The target was a DUF2795 domain-containing protein from Streptomyces sp. WMMB 322, or possibly one domain of it. Its binding site combined helical surfaces with loop residues, including a stretch near the C-terminus.

Target sequence: MSMDVTRLEIARHLEPLFAHGGTADRDALLRAVSASRPEVAQVLGQLPVRQFTSLRQIWEYLPQVPIGL

The binder was a 121-residue nanobody, numbered here sequentially along its chain, as is the target.

Starting sequence: QVQLQESGGGLEQPGGSLRLSCATSGVTGRILLLGWYRQAPGKQRELVATFILEDDIYYADFVEGRFTISRDNAKNTVYLQMNGLRPEDTAVYYCHAKIEDSVTGREEHYWGQGTQVTVSS

Co-folded model of the target and the binder:
């Protein structure tokens, strides 16, 4: 198995996009990770094409992603 | 040294409420996870809720909107507001932190001693 993608790792990349009330669509989330972690980008590719107003909103679409305990 | 101290447990009736507190001290690194686990007799310890970094939050499915995690960074304290308590919520509740050491970069887990929550049937 390759290293598993975790919610903690995703949050490390994406949290700045939502700082100060920021929003992002799926493409912005993908751009934020694609150069550094292609396996994270692959997971985020499962997200619907929509605007997200907080990081918490993505997890309902990614229930299989572990916390990173 | 990192210390986590829970308080606020007790005996409640079904439908009641409790607020758990976890005071943290000795933290010199970056908190990656900060939250609550529980363990009922004869069961494995299970995650209830946790902050992920600063603002992201996870709740286990069994919480069903009944519990709310919050934090007061000025007091170095994380809270679990527990509403709509049910007998199956009876467990020892543990504060948990995953902290990245600022010098070594190693990630370490820390646990409190636990606080008992009992919901009578």
């Amino acid at each position: 198995m390759s290293m598993d993608v975790t919610r903690l790792e995703i949050a490390r990349h994406l949290e700045p996009l939502f700082a100060h009330g920021g929003t992002a669509d799926r493409d912005a989330l993908l751009r934020a990770v694609s150069a550094s972690r292609p396996e994270v980008a692959q997971v985020l590719g499962q997200l619907p094409v929509r605007q997200f107003t907080s990081l918490r909103q993505i997890w309902e679409y990614l229930p299989q992603v572990p916390i990173g305990l | 040294q990192v210390q986590l101290q829970e308080s606020g447990g007790g005996l409640e009736q079904p439908g009641g409420s409790l607020r758990l507190s976890c005071a943290t001290s000795g933290v010199t690194g970056r908190i990656l996870l900060l939250g609550w686990y529980r363990q009922a007799p004869g069961k494995q310890r299970e995650l209830v809720a946790t902050f992920i970094l600063e603002d992201d939050i996870y709740y286990a499915d069994f919480v069903e909107g009944r519990f709310t995690i919050s934090r007061d960074n000025a007091k170095n304290t994380v809270y679990l507001q527990m509403n709509g308590l049910r007998p199956e919520d009876t467990a020892v509740y543990y504060c948990h932190a995953k902290i990245e050491d600022s010098v070594t970069g190693r990630e370490e887990h820390y646990w409190g001693q636990g606080t008992q929550v009992t919901v009578s049937s």

All structures and binding effects below came from computation, not experiment. Each variant was built on, and compared with, the best design so far, called the baseline.

The first variant combined Leu33Val in CDR1 with Glu54Asn and Asp56Met in CDR2. Leu33 had rested on the target's Ile67 and Leu69, Glu54 had grazed its Glu15, and Asp56 had hydrogen-bonded to its Trp59. The bottom line was poorer predicted binding, and the baseline stood. No reliable pose emerged, so the decline could not be traced to one mutation.

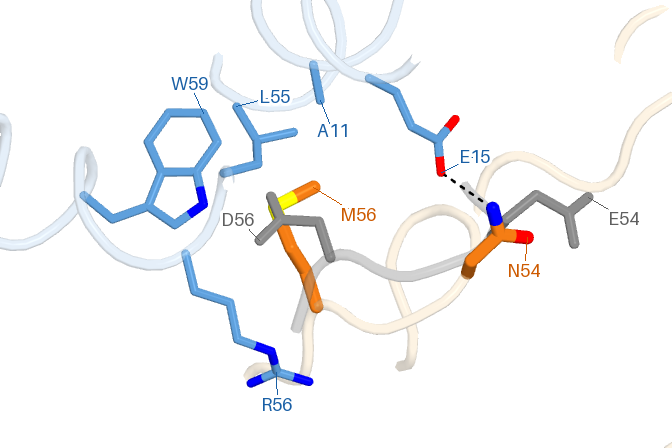
Asp56Met and Glu54Asn near the target's Glu15, Arg56 and Trp59, with old side chains gray, new ones orange and target residues blue. The close-ups each come from a single predicted structure, whose polar contacts are dashed; the discussion ignores those that don't recur across predictions.

Asp56Met was next paired with Ile57Trp, whose original side chain lay against the target's Arg56. The computed verdict was steady binding, and neither mutation was kept. Met56 packed against the target's Ala11, Leu55, Arg56 and Trp59, while Trp57 retained the Arg56 contact. Broader packing may have offset the lost hydrogen bond.

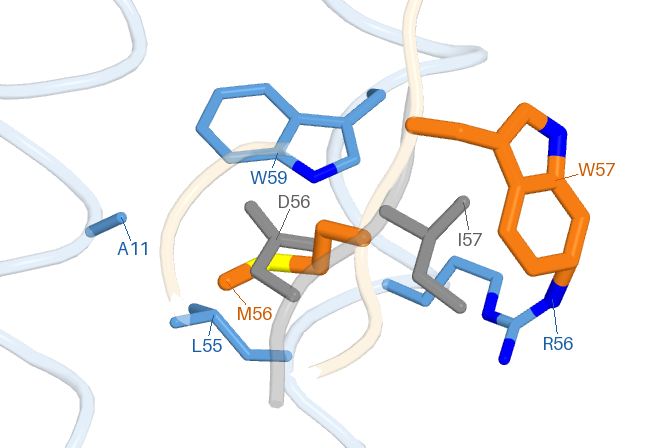
Asp56Met and Ile57Trp beside the target's Ala11, Leu55, Arg56 and Trp59.

Leu53Phe, Glu54Arg and Asp55Ile then altered three consecutive CDR2 positions. Leu53 had covered the target's Leu8, Ala11, Arg12 and Glu15, Glu54 had barely reached Glu15, and Asp55 had made a backbone hydrogen bond with the target's Arg56. On this prediction, the trio would strengthen binding, and it entered the baseline. Phe53 covered the same four residues, Arg54 formed a salt bridge with Glu15, and Ile55 met the target's Phe18. Complementary charge and added nonpolar contact plausibly outweighed losses elsewhere, including the bridge from the binder's Glu100 to Arg12.

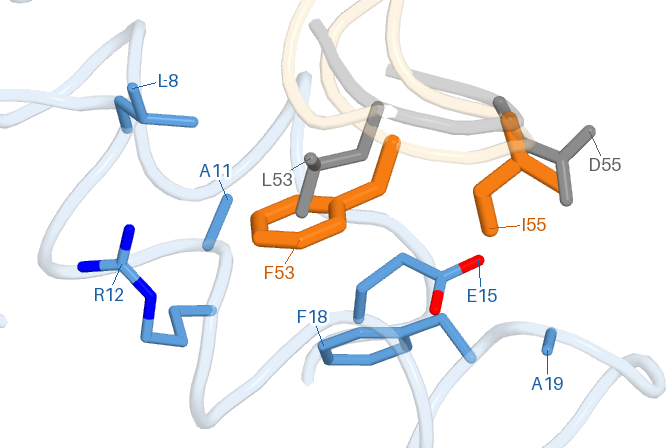
Leu53Phe and Asp55Ile near the target's Leu8, Arg12, Glu15 and Phe18.

A single CDR2 mutation, Ile52Val, shortened a side chain that touched the target's Leu8 and Ile67. The modelled outcome was a decline in binding, and the mutation was dropped. Val52 reached only Ile67, the pose shifted, and the binder's Asp56 lost its hydrogen bond to the target's Trp59. Isoleucine's extra carbon apparently helped seat the loop.

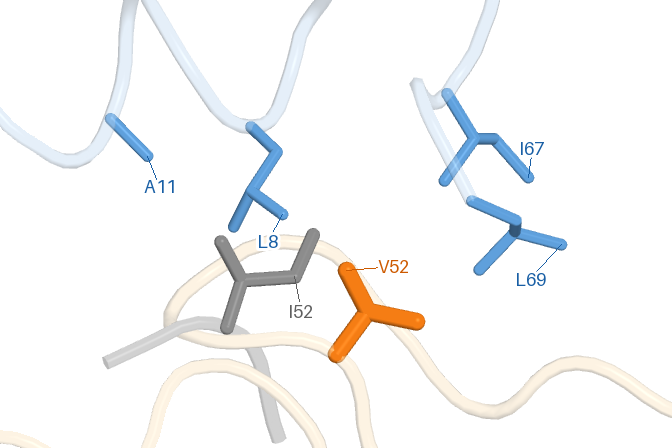
Ile52Val among the target's Leu8, Ala11, Ile67 and Leu69.

Leu33Ile came with Ser102Ala in CDR3. Leu33 had been touching the target's Leu69, while Ser102 had no lasting contact. This variant was expected to bind more strongly than the baseline, and replaced it. Ile33 still touched Leu69 and Ala102 remained free. The binder's Ile52 gained contact with the target's Arg7, and its Lys98 with Leu69, but other contacts disappeared, leaving no clear explanation.

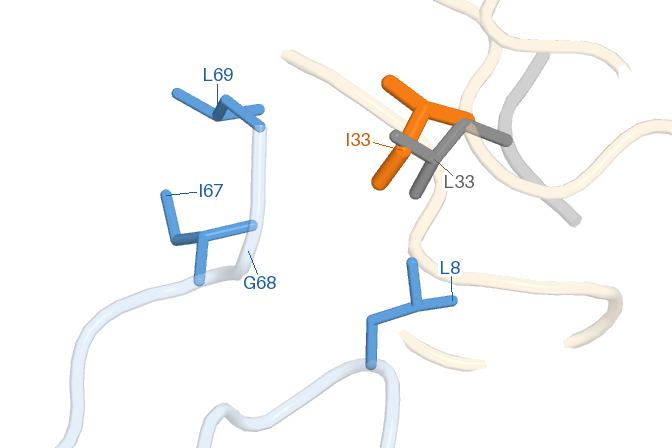
Leu33Ile beside the target's Leu8, Ile67, Gly68 and Leu69.

Arg30Gln, Ile52Gln and Lys98Ile changed one position in each CDR. Arg30 had sat near the target's like-charged Arg12, and Ile52 against its Arg7, Leu8 and Ile67. Lys98 had hydrogen-bonded to the target's Gly68 backbone and touched Leu69. The predicted result was much poorer binding, and all three were discarded. No dependable pose was found. A polar group at position 52 and the loss of lysine's hydrogen-bond donor were both plausible causes.

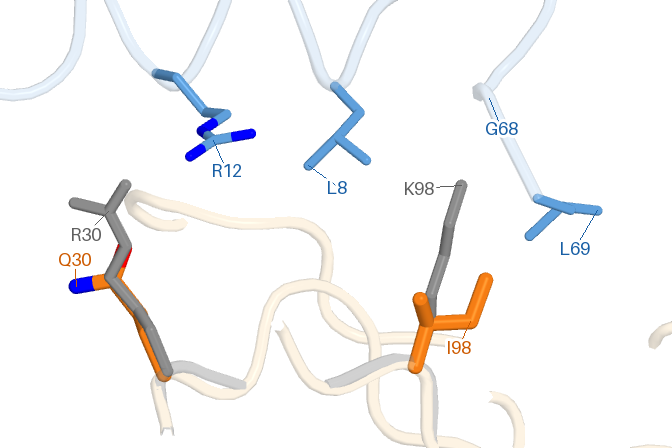
Arg30Gln and Lys98Ile, overlaid on the earlier pose, near the target's Arg12, Gly68 and Leu69.

Phe53Leu and Arg54Glu restored two starting residues, alongside His109Asn in CDR3. Phe53 had lain against the target's Arg12 and Glu15, Arg54 had paired with Glu15, and His109 had brushed its Leu69. The computed verdict was that binding worsened, so the baseline stayed. Leu53 touched Leu8, Ala11 and Arg12, but neither Glu54 nor Asn109 held a contact, and Lys98 lost its hydrogen bond. Removing the Arg54 salt bridge probably contributed, although the binder's Arg30 now paired with Glu15.

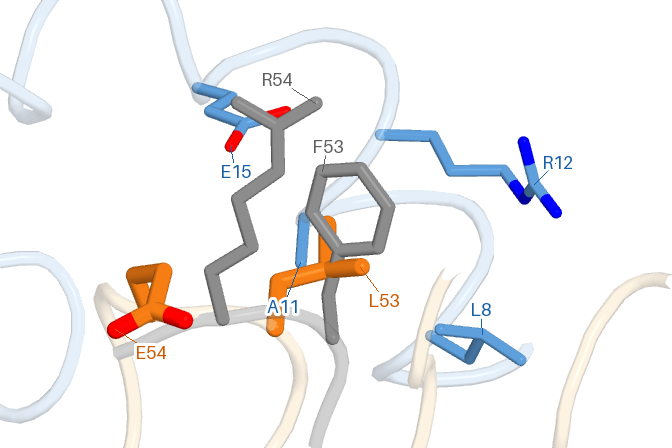
Phe53Leu and Arg54Glu beside the target's Leu8, Ala11, Arg12 and Glu15.

Phe53Gly, Ile55Lys and Tyr58Val all fell in CDR2. Phe53 had contacted the target's Arg12 and Glu15, Ile55 its Glu15 and Leu55, and Tyr58 its Ile67. On this prediction, they would weaken binding greatly, and none was retained. The model gave no trustworthy pose. Removing two aromatic rings and introducing a charge presumably stripped away too much nonpolar packing.

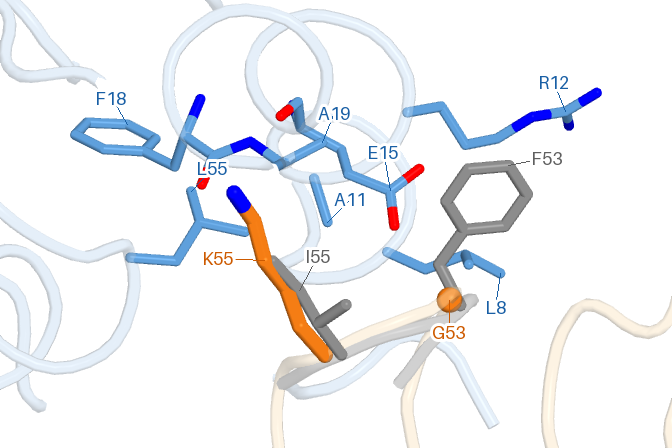
Phe53Gly and Ile55Lys, overlaid on the earlier pose, near the target's Arg12, Glu15, Phe18 and Leu55.

Ile52Val was tried again on the current baseline, where Ile52 touched the target's Arg7, Leu8 and Ile67. The modelled outcome was a steep decline in binding, and it was again rejected. This time no convincing pose formed. Two losses from the same isolated mutation suggested that valine was too short here.

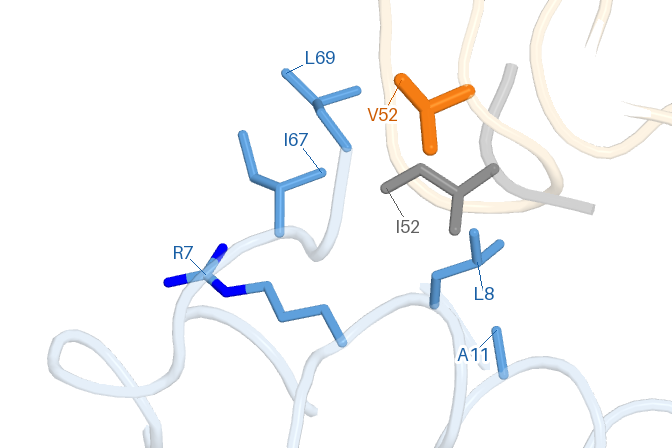
Ile52Val near the target's Arg7, Leu8 and Ile67.

Ile33Leu, Arg54Thr and Glu100Ser followed. Ile33 had touched the target's Leu69, while Arg54 and Glu100, in CDR3, had formed salt bridges with its Glu15 and Arg12, respectively. Expected binding was far weaker than the baseline's, and the variant was set aside. Leu33 reached both Leu8 and Leu69, but Thr54 only skimmed Glu15 and Ser100 had no stable partner. Losing both bridges was a likely cause, even though Arg30 again paired with Glu15.

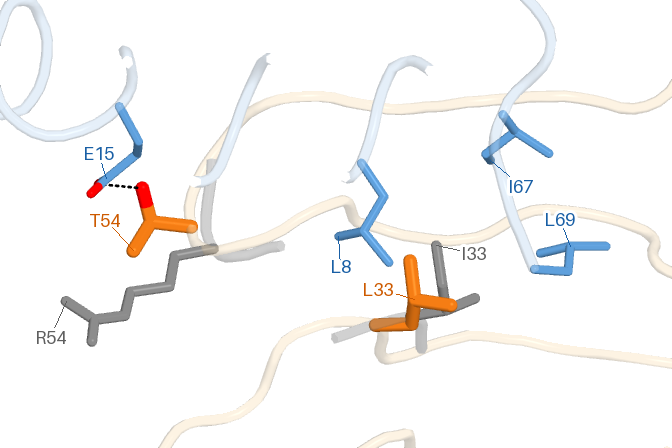
Ile33Leu and Arg54Thr near the target's Leu8, Glu15, Ile67 and Leu69.

Arg30Glu reversed the charge of the CDR1 residue lying close to the target's Arg12. The bottom line was improved predicted binding, and this became the baseline. Glu30 made no persistent contact, while the binder's Ile55 regained the target's Phe18. The benefit probably came from relieving repulsion between two arginines, since no new salt bridge appeared.

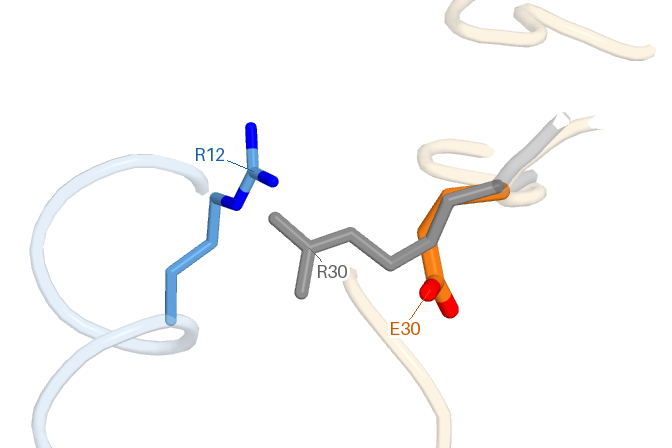
Arg30Glu and the target's Arg12.

Phe53Glu and Glu100Arg were introduced together. Phe53 had rested on the target's Ala11, Arg12 and Glu15, and Glu100 had paired with Arg12. The computed verdict was much worse binding, leaving the baseline unchanged. No pose could be assigned with confidence. In the earlier arrangement, Glu53 would have approached Glu15 and Arg100 would have faced Arg12, so either could have introduced repulsion.

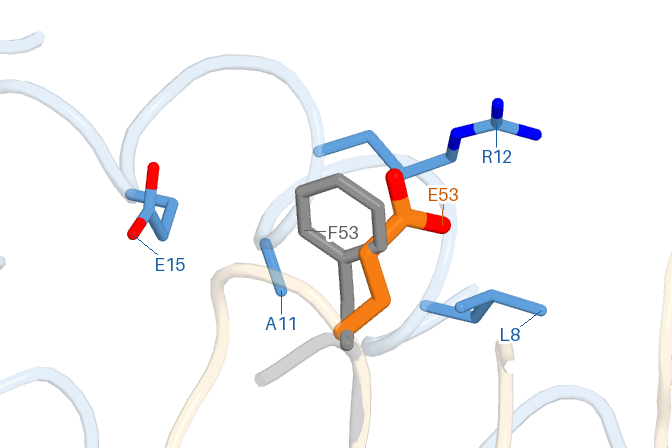
Phe53Glu, overlaid on the earlier pose, beside the target's Ala11, Arg12 and Glu15.

Leu32Ile exchanged isomers at a CDR1 position touching the target's Leu8 and Arg12. On this prediction, the exchange would make binding far weaker, and it was not kept. Ile32 retained only Leu8. Despite new backbone hydrogen bonds from CDR2, the binder's Ile52 lost the target's Ile67, and Lys98 lost Gly68 and Leu69. Branching nearer the backbone may have disturbed the fit against the target's C-terminal loop.

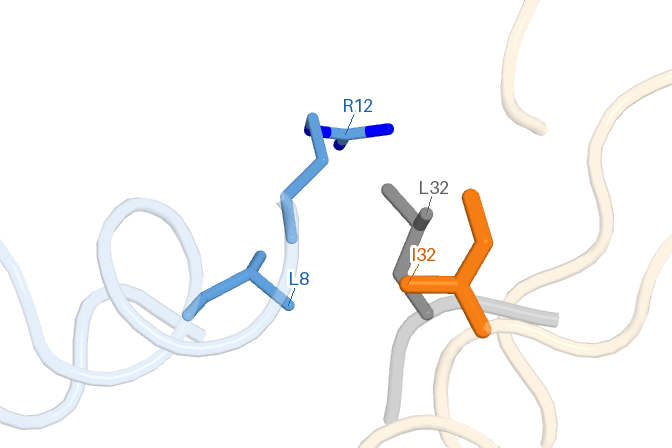
Leu32Ile beside the target's Leu8 and Arg12.

Phe53Tyr, Asp56Asn and Tyr59Val were combined in CDR2. Phe53 had covered the target's Ala11, Arg12 and Glu15, and Asp56 had touched its Leu55 and hydrogen-bonded to its Trp59. The binder's Tyr59 had no regular partner. The modelled outcome was a large decline in binding, so the baseline held. Without a reliable pose, the effects of the added hydroxyl, the neutralized charge and the lost ring could not be separated.

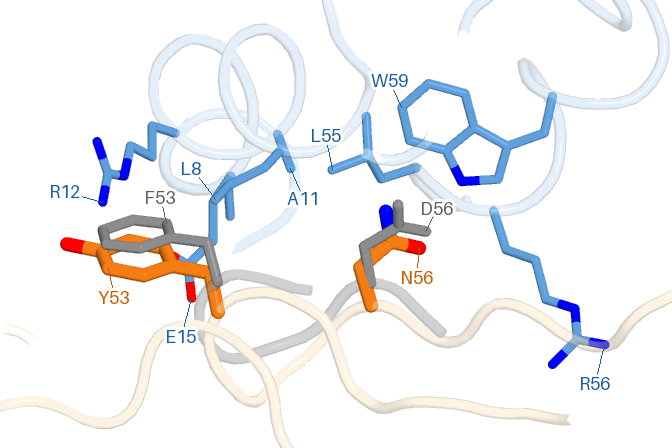
Asp56Asn and Phe53Tyr near the target's Arg12, Glu15, Leu55 and Trp59.

Tyr58Phe removed the hydroxyl from a CDR2 ring resting on the target's Ile67. Binding was expected to be on par with the baseline's, and tyrosine stayed. Phe58 made the same contact, suggesting that the hydroxyl contributed little.

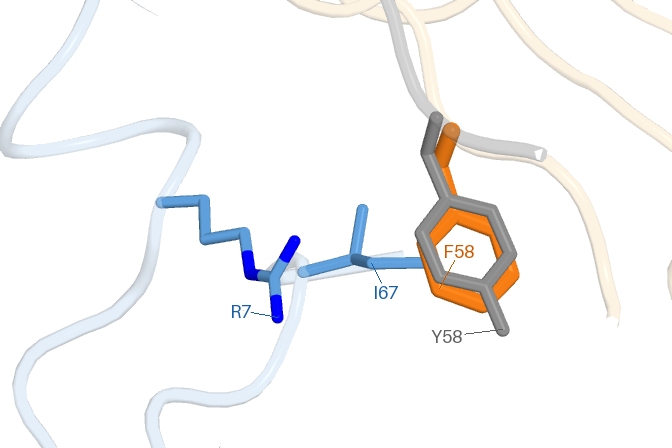
Tyr58Phe beside the target's Arg7 and Ile67.

Asp56Leu replaced the residue that touched the target's Leu55 and hydrogen-bonded to its Trp59. The bottom line was much poorer predicted binding, and aspartate was retained. No credible pose remained. Leucine cannot accept that hydrogen bond, but neither did methionine, which had been tolerated alongside Ile57Trp in the starting design. Perhaps branched leucine could not compensate by packing as flexible methionine had.

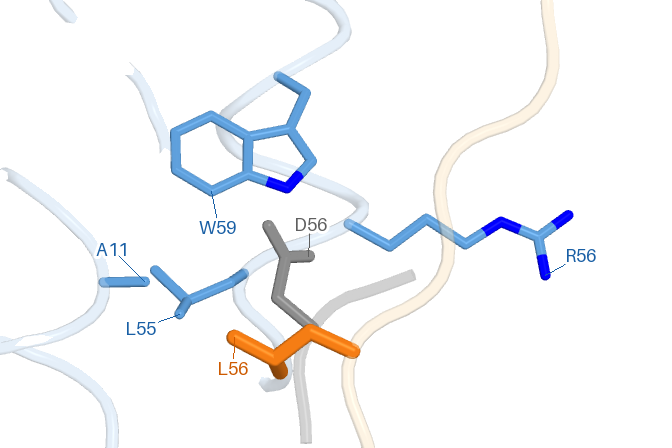
Asp56Leu near the target's Ala11, Leu55, Arg56 and Trp59.

Ile52Trp and His109Phe introduced larger aromatic side chains. Ile52 had fitted against the target's Arg7, Leu8 and Ile67, whereas His109 had scarcely touched its Leu69. The computed verdict was far worse binding, and both were rejected. No secure pose was obtained. Tryptophan may have overfilled the space, although His109Phe could also have contributed.

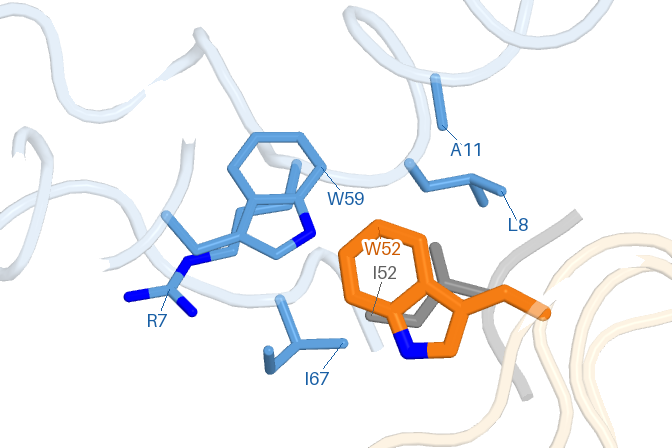
Ile52Trp among the target's Arg7, Leu8, Trp59 and Ile67.

The best design overall therefore carried Arg30Glu, Leu33Ile, Leu53Phe, Glu54Arg, Asp55Ile and Ser102Ala. It was predicted to bind far better than the starting nanobody, with moderate confidence in the modelled interface.

Final sequence: QVQLQESGGGLEQPGGSLRLSCATSGVTGEILILGWYRQAPGKQRELVATFIFRIDIYYADFVEGRFTISRDNAKNTVYLQMNGLRPEDTAVYYCHAKIEDAVTGREEHYWGQGTQVTVSS

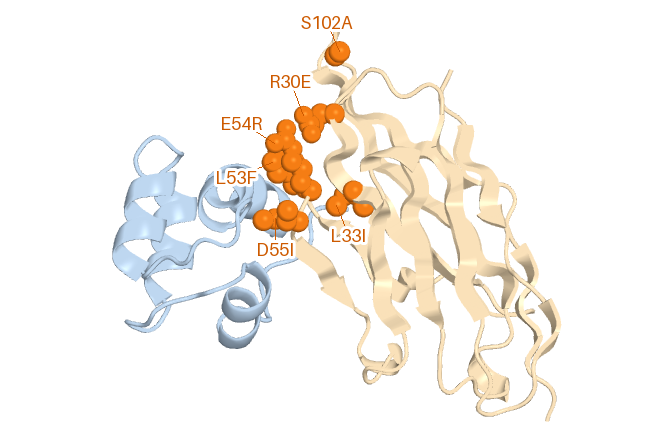
The final complex, with the target pale blue, the binder pale orange and side chains that differ from the start as orange spheres.

For this target, the predictions favored closely fitted nonpolar side chains, mostly in CDR2. The binder's Ile52 spanned the target's Arg7, Leu8 and Ile67, and its Leu32 lay against Leu8 and Arg12. Phe53 and Ile55 covered the target's surface around Ala11, Glu15 and Phe18. Either tyrosine or phenylalanine at binder position 58 suited the target's Ile67, while the binder's Ile33 and framework Leu47 met Leu69.

Around this packing, the predictions favored complementary polar groups: binder Arg54 for target Glu15, Glu100 for Arg12, Asp56 for Trp59, and Lys98 for the Gly68 backbone. The clearest things to avoid, each tested alone, were valine at binder position 52, isoleucine at 32, leucine at 56 and arginine at 30, near the target's Arg12. Combined mutations also argued, less directly, against polar or bulky residues at 52, glycine or glutamate at 53, and giving up the salt bridges at 54 and 100.